The target is a protein-tyrosine-phosphatase from Gammaproteobacteria.

Target sequence: MPSGRPSVLFVCLGNICRSPTAEAVFRQKAKDAGLSCKIDSAGTHGYHIGKAPDKRSQEVGKARGYNFKGIQCRRVAKEDFTTFDYILAMDASNLDNLKAKAEEKYPDKTFTNMHLFLDFAESETKEVPDPYYGGRKGFELVLDLIEQASDGLIAHIRQQAR

Starting nanobody sequence: QVQLVESGGGLVQPGGSLRLSCAASGFIFIVYYMNWVRQPPGKGLEWVSGINHFGDKKTYADSVEGRFTIIRDNDKKMVYLQMTSLKTEDTAVYYCARYRKRFGGRLEVHEGQGTQVTVSS

Structure prediction before any mutation:
């Protein structure tokens, strides 16, 4: 088996709150763990293409030392399904949209790289909630969940490299 | 270390009310759903109620729905069970509980020492 750099794509609806936060958090945690990864994020919808992450997401993330520099919203592309080892949806709606897009773009292929991100968390929580209406506490919950799932994903990737 | 400490149990007459409390520490409280489970005399554990992160979703066993209310206070890291219209069959040790995913996806339950509720004339 050829040696390869693991690749991870984080996906939410708009790619301005949840998935950019997951990208920033995982990038830092992977670096701290000495794990070289290709890391990106994208949205299932194109409404915010080109925009930076939501300022509220950036505020809570930066307070914990995470770096959002250079992250810009983009839409999930056809090439993502064949590029990334892990395509990690923030919620079930994101996952359903990803599966539908993969079926549309690759009707003769079956993909096994699409999962809920929180499958890697210790908590029984299945979905990263949309923080838009939850105030600062909502953004802090999102960040707490993302950190726990990121730690779990790193452990999983290391176990697979055996 | 994870700690869950239940209190507020006691002796109460049928039709009465009681509020149980659970103090949580040693973990990031907000990321976990919280639950009450109970053990009636001579029987196994049965699930009573659950509550998500902010309390906007609450679930109840059929036997207690309409009579019990689960509440969480994230600032104080507390879970409560408000019990009303108590029946003799509600007599049990009540435990506050959370679940943790284990390797392979299996859930492991963590619970406190419990608090005794006795409903008797």
């Amino acid at each position: 088996m050829p040696s390869g750099r693991p690749s991870v794509l984080f996906v939410c609806l708009g790619n301005i709150c949840r998935s950019p936060t997951a990208e920033a958090v995982f990038r830092q945690k992977a670096k701290d763990a000495g794990l070289s990864c290709k890391i990106d994020s994208a949205g299932t919808h194109g409404y915010h293409i080109g925009k930076a992450p939501d300022k509220r997401s950036q505020e809570v993330g930066k307070a914990r030392g995470y770096n959002f520099k250079g992250i810009q919203c983009r839409r999930v592309a056809k090439e993502d399904f064949t590029t990334f080892d892990y395509i990690l949806a923030m919620d079930a709606s994101n996952l359903d949209n990803l599966k539908a897009k993969a079926e549309e773009k690759y009707p003769d292929k079956t993909f096994t790289n699409m999962h809920l991100f929180l499958d890697f968390a210790e908590s029984e929580t299945k979905e990263v909630p949309d923080p838009y209406y939850g105030g600062r506490k909502g953004f802090e919950l999102v960040l707490d969940l993302i950190e726990q799932a990121s730690d779990g994903l790193i452990a999983h990737i290391r176990q697979q490299a055996r | 270390q994870v700690q869950l400490v239940e209190s507020g149990g006691g002796l109460v007459q049928p039709g009465g009310s009681l509020r149980l409390s659970c103090a949580a520490s040693g973990f990031i409280f907000i990321v976990y759903y919280m639950n009450w489970v109970r053990q009636p005399p001579g029987k196994g554990l049965e699930w009573v109620s659950g509550i998500n992160h902010f309390g906007d979703k609450k679930t109840y066993a059929d036997s207690v729905e309409g009579r019990f209310t689960i509440i969480r206070d994230n600032d104080k890291k507390m879970v409560y069970l408000q019990m009303t219209s108590l029946k003799t069959e509600d007599t049990a040790v009540y435990y506050c509980a959370r679940y943790r995913k284990r390797f392979g996806g299996r859930l492991e339950v963590h619970e406190g020492q419990g608090t005794q509720v006795t409903v008797s004339s």

All structures and effects on binding are computed rather than measured, and they may be mistaken.

H53→Q, in the binder's CDR2, is predicted to weaken binding relative to the starting design. The histidine hydrogen-bonds to target loop residue T125 and lies against both T125 and the helical residue L141. The mutant cannot be placed reliably on the target, so its contacts are unknown. Glutamine can also form hydrogen bonds, but its flexible chain may be a poor substitute for a compact ring.

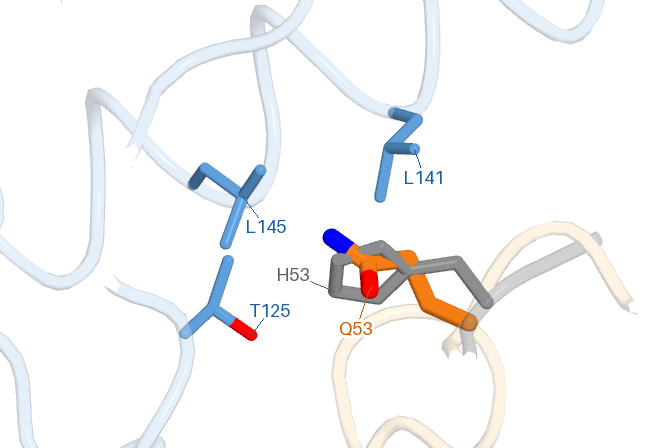
H53→Q overlaid on the starting pose, with the old side chain in gray, the new one in orange and target residues T125, L141 and L145 in blue. Only one of the repeated predictions is pictured each time, with dashes for its possible hydrogen bonds; some don't hold up in repeat predictions, and the text doesn't count them.

H53→Y is also predicted to bind worse than the starting design. No dependable pose emerges to show what becomes of the contacts with target T125 and L141. Tyrosine offers a ring and a polar group, but its hydroxyl lies farther out than the histidine nitrogens, possibly too far for the same hydrogen bond.

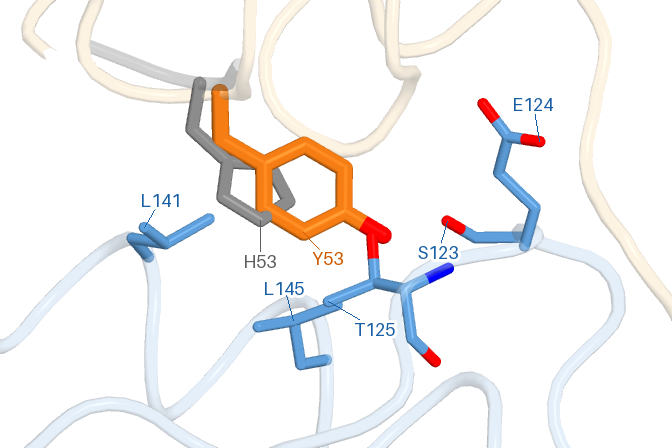
H53→Y overlaid on the starting pose, with target residues S123, E124, T125, L141 and L145.

Y33→R, in CDR1, is inferior to the starting design by the score. Binder Y33 rests against target E124. Arginine might seem a natural partner for that carboxylate, but the mutant's placement is too uncertain to show any pairing. The flat aromatic surface may be worth more here than a complementary charge.

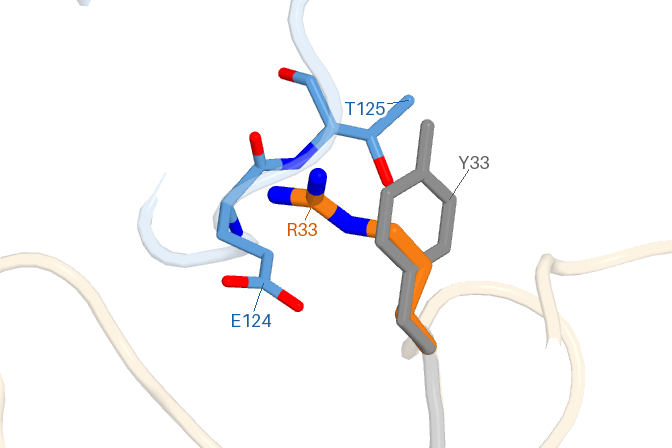
Y33→R superimposed on the starting pose, beside target E124 and T125.

The CDR1 substitution V31→N is predicted to impair binding. Binder V31 makes backbone hydrogen bonds to target S123 and T125 and fits against D144 and L145 on a target helix. The asparagine's contacts cannot be assigned with confidence, although a polar amide is plausibly a poorer neighbor for leucine than the methyl groups of valine.

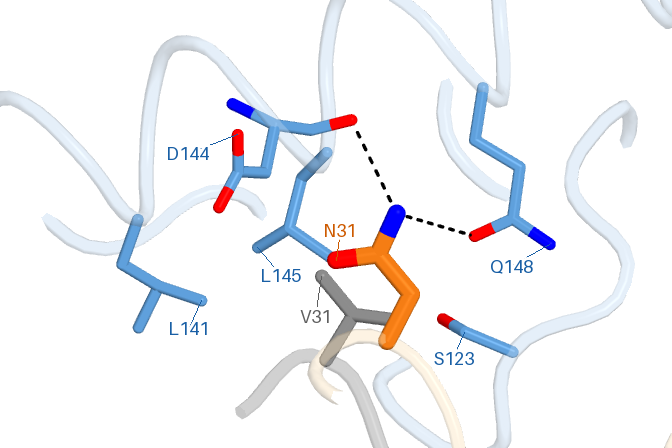
V31→N among target residues S123, L141, D144, L145 and Q148.

At the same position, V31→F is predicted to be damaging. Valine engages both the target loop and the helix, whereas this mutant yields no trustworthy binding geometry. Hydrophobicity alone seems insufficient, and the phenyl ring may be too large for the space beside target D144 and L145.

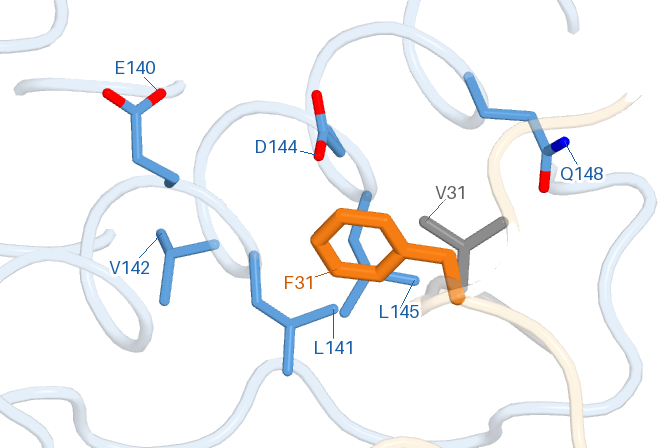
V31→F overlaid on the starting pose, with target residues including L141, D144, L145 and Q148.

With H53→F, the nanobody is predicted to bind worse than the starting design. Phenylalanine keeps a flat ring that could in principle meet target L141, but it has no polar side-chain atom to offer T125. Because the modelled pose is uncertain, this explanation rests on chemistry alone.

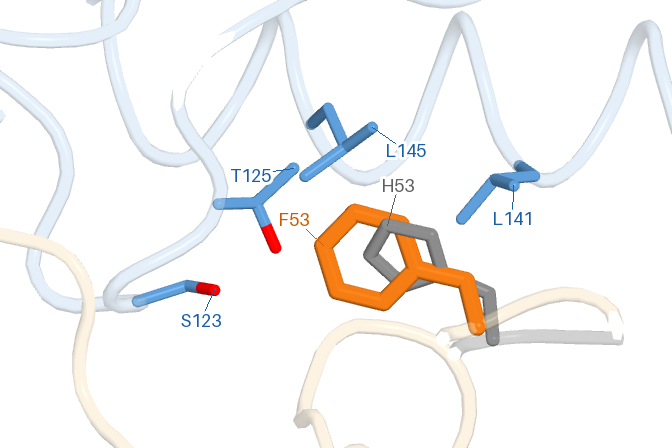
H53→F superimposed on the starting pose, near target S123, T125, L141 and L145.

K101→Y, in CDR3, is predicted to weaken binding, and the starting design remains the best design so far. Binder K101 hydrogen-bonds to the backbone of target L118 and S123, pairs its own backbone with that of E122, and runs alongside E122, S123 and E124. The tyrosine mutant has no well-defined placement. A rigid phenol probably cannot imitate a slender chain whose amino group donates hydrogen bonds in several directions.

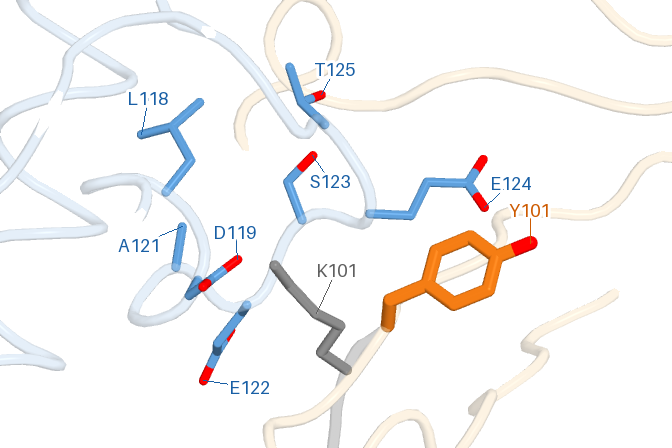
K101→Y overlaid on the starting pose, with target L118, D119 and A121 through T125.

R100→V, also in CDR3, is predicted to strengthen binding, and this mutant becomes the best design so far. The arginine touches target E122 and forms a salt bridge with it. Valine keeps the contact without the charge pairing, and binder L107 now reaches target E124. That salt bridge thus appears dispensable, and a short, β-branched residue may help CDR3 settle against the target loop.

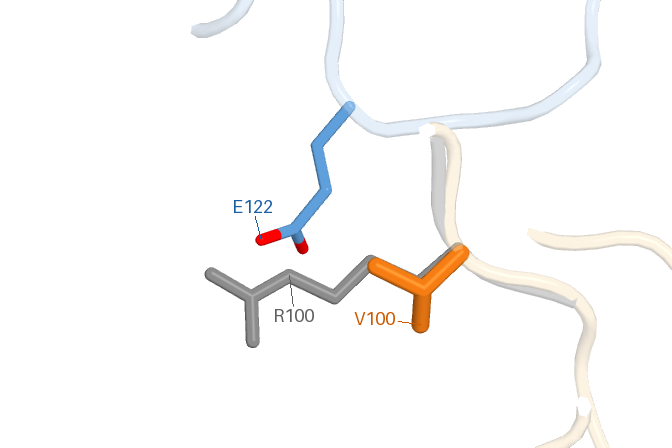
R100→V beside target E122.

Added to R100→V, the substitution R98→N is predicted to impair binding severely. In the best design so far, binder R98, at the base of CDR3, forms a salt bridge with target E122. Asparagine is shorter and neutral, and the mutant cannot be positioned with any certainty. R98 may be the more useful charge partner for E122, and it may also support the shape of CDR3.

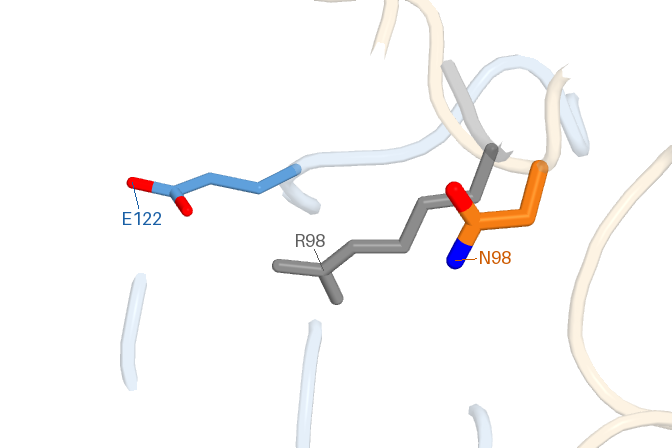
R98→N with target E122.

By the score, V31→T is inferior to the best design so far. Threonine, close to valine in shape, retains the backbone hydrogen bonds to target S123 and T125 and the contacts with D144 and L145. It gains a hydrogen bond to target Q148, but binder Y32 loses its own bond to that residue. One bond is thus traded for another while the surface facing L145 becomes more polar. Together with the asparagine and phenylalanine mutants, this suggests that the site prefers a side chain that is both small and nonpolar.

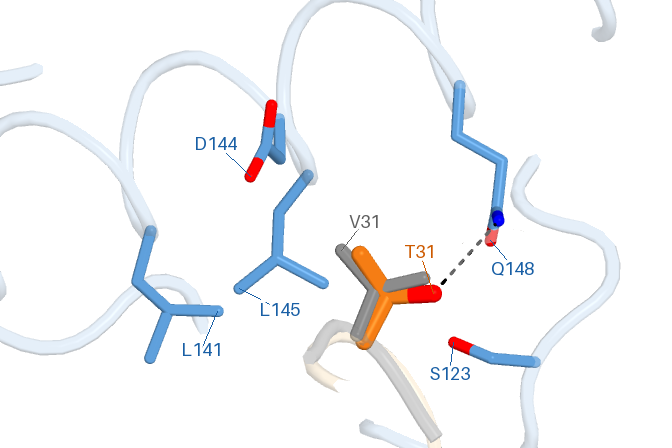
V31→T among target residues S123, L141, D144, L145 and Q148.

I28→T, early in CDR1, is predicted to be advantageous and is carried forward with R100→V. Both isoleucine and threonine touch target D144, and no new hydrogen bond appears, so the contacts do not explain the gain. A smaller, polar residue may simply be more comfortable beside a carboxylate.

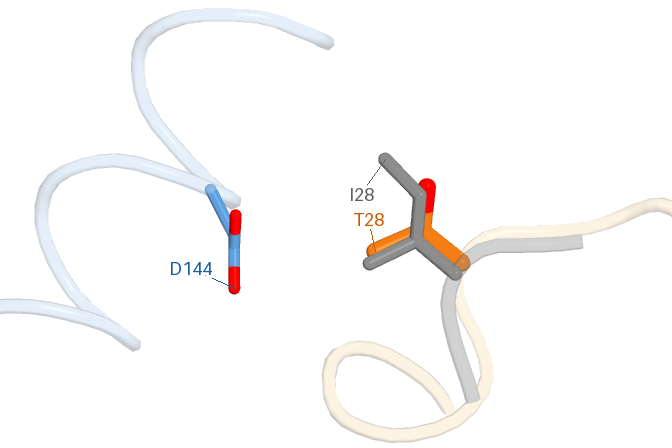
I28→T next to target D144.

On the I28→T + R100→V background, the H53→L mutant is predicted to bind much worse. Leucine still meets target L141 but loses both the hydrogen bond and the close contact with T125. Since glutamine, tyrosine and phenylalanine also fall short, the position seems to depend on histidine's particular combination of a small ring and a well-placed polar atom.

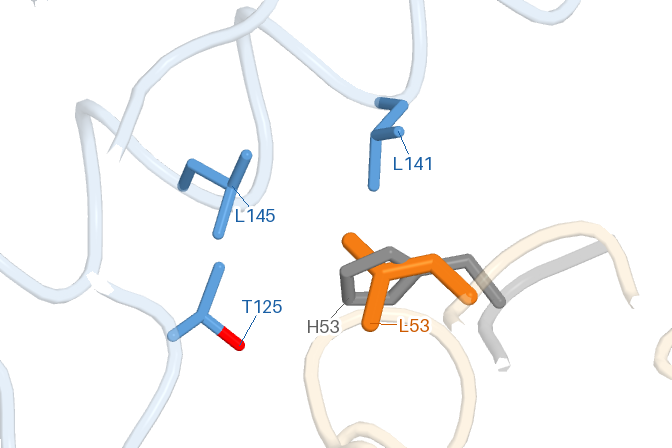
H53→L with target T125, L141 and L145.

Y33→R, now made on the same background, is far inferior by the score. This time the arginine can be placed: it preserves the tyrosine's contact with target E124 and adds a salt bridge. The contacts alone therefore do not account for the loss. The charge pair may fail to repay the cost of shedding water and removing an aromatic ring.

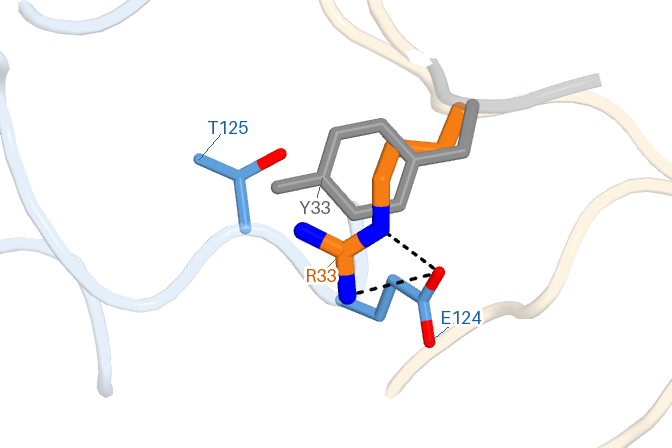
Y33→R beside target E124 and T125.

In CDR3, F103→H is predicted to be highly damaging. Binder F103 has no persistent contact with the target in the best design so far, yet the histidine mutant lacks a reliable pose. No lost contact explains this. The nonpolar ring might stabilize the loop or make transient contacts that a more polar ring cannot sustain.

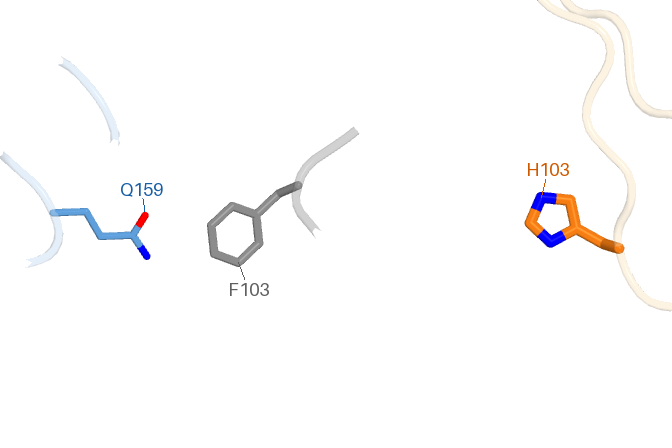
F103→H overlaid on the earlier design's pose, with target Q159.

V109→L, near the end of CDR3, is predicted to improve binding and joins the retained substitutions. Neither valine nor leucine touches the target consistently, so the effect is probably indirect, perhaps through the seating of the loop. Binder Y32 gains a contact with target E122, and the salt bridge from binder R98 to E122, absent in the immediate parent, returns. Binder K101 gives up its packing against E122 and gains a hydrogen bond to the backbone of target A121.

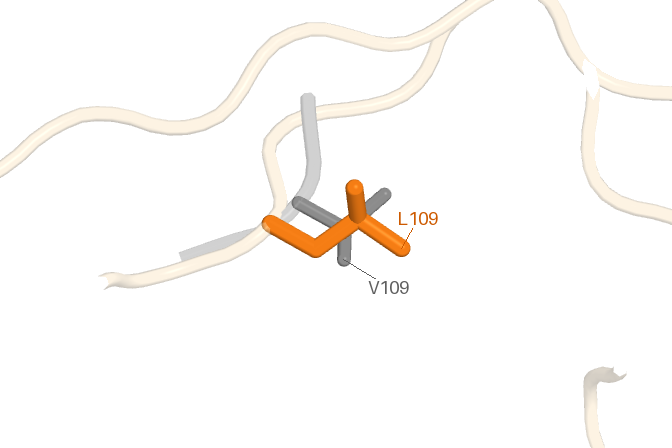
V109→L, with no target residue near enough to be drawn.

The CDR3 substitution Y99→N is predicted to weaken binding greatly and is not retained. Asparagine keeps the tyrosine's contact with target E124 and adds a hydrogen bond to it, while binder K101 gains a contact with target S123. However, target E122 loses its contact with binder Y32 and its salt bridge with binder R98, and K101 no longer lies against target D119. The aromatic ring may hold its neighbors in place, a role that a local hydrogen bond would not replace.

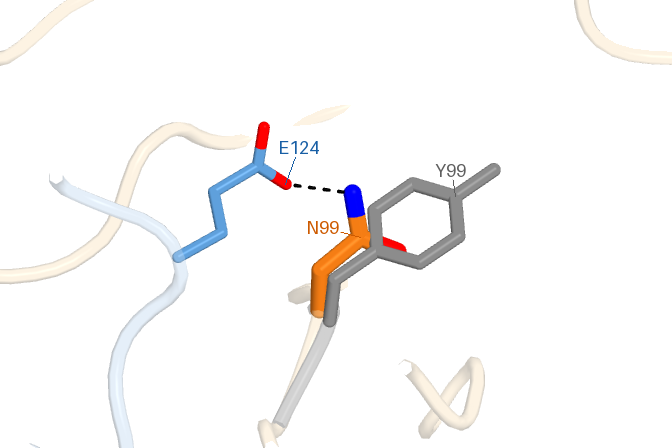
Y99→N next to target E124.

The best design overall is I28→T + R100→V + V109→L. It is predicted to bind far better than the starting design, and its interface is modelled with confidence.

Final nanobody sequence: QVQLVESGGGLVQPGGSLRLSCAASGFTFIVYYMNWVRQPPGKGLEWVSGINHFGDKKTYADSVEGRFTIIRDNDKKMVYLQMTSLKTEDTAVYYCARYVKRFGGRLELHEGQGTQVTVSS

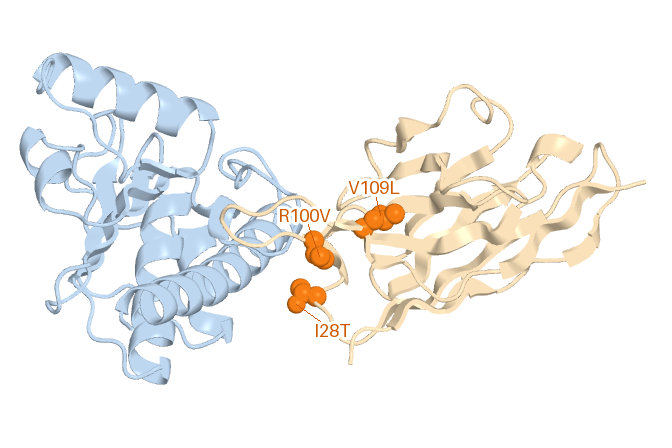
The whole final complex, with the target in pale blue, the binder in pale orange and the side chains that differ from the start as orange spheres.

The predictions favor a binder that grips the target loop from A121 to T125 while covering the adjacent helix face around L141, D144, L145 and Q148. A small, nonpolar valine at binder position 31 and a hydrogen-bonding histidine at 53 each bridge these surfaces, and a lysine at 101 engages the target backbone. Of the target's loop glutamates, E122 is best paired with binder R98, whereas E124 is best met by tyrosines at 33 and 99. Phenylalanine is preferred to histidine at binder position 103, where in the final model it lies against target H115, D119, F120 and H156. Around this core, the favored binder residues are a small, polar threonine at 28, a compact valine at 100 and a leucine at 109, away from the target.

The predictions argue against added bulk or polarity at 31, against replacing H53, R98 or K101, and against trading the aromatic rings at 33 and 99 for a salt bridge or hydrogen bond. Although the site is acidic, extra positive charge is not in itself expected to strengthen binding.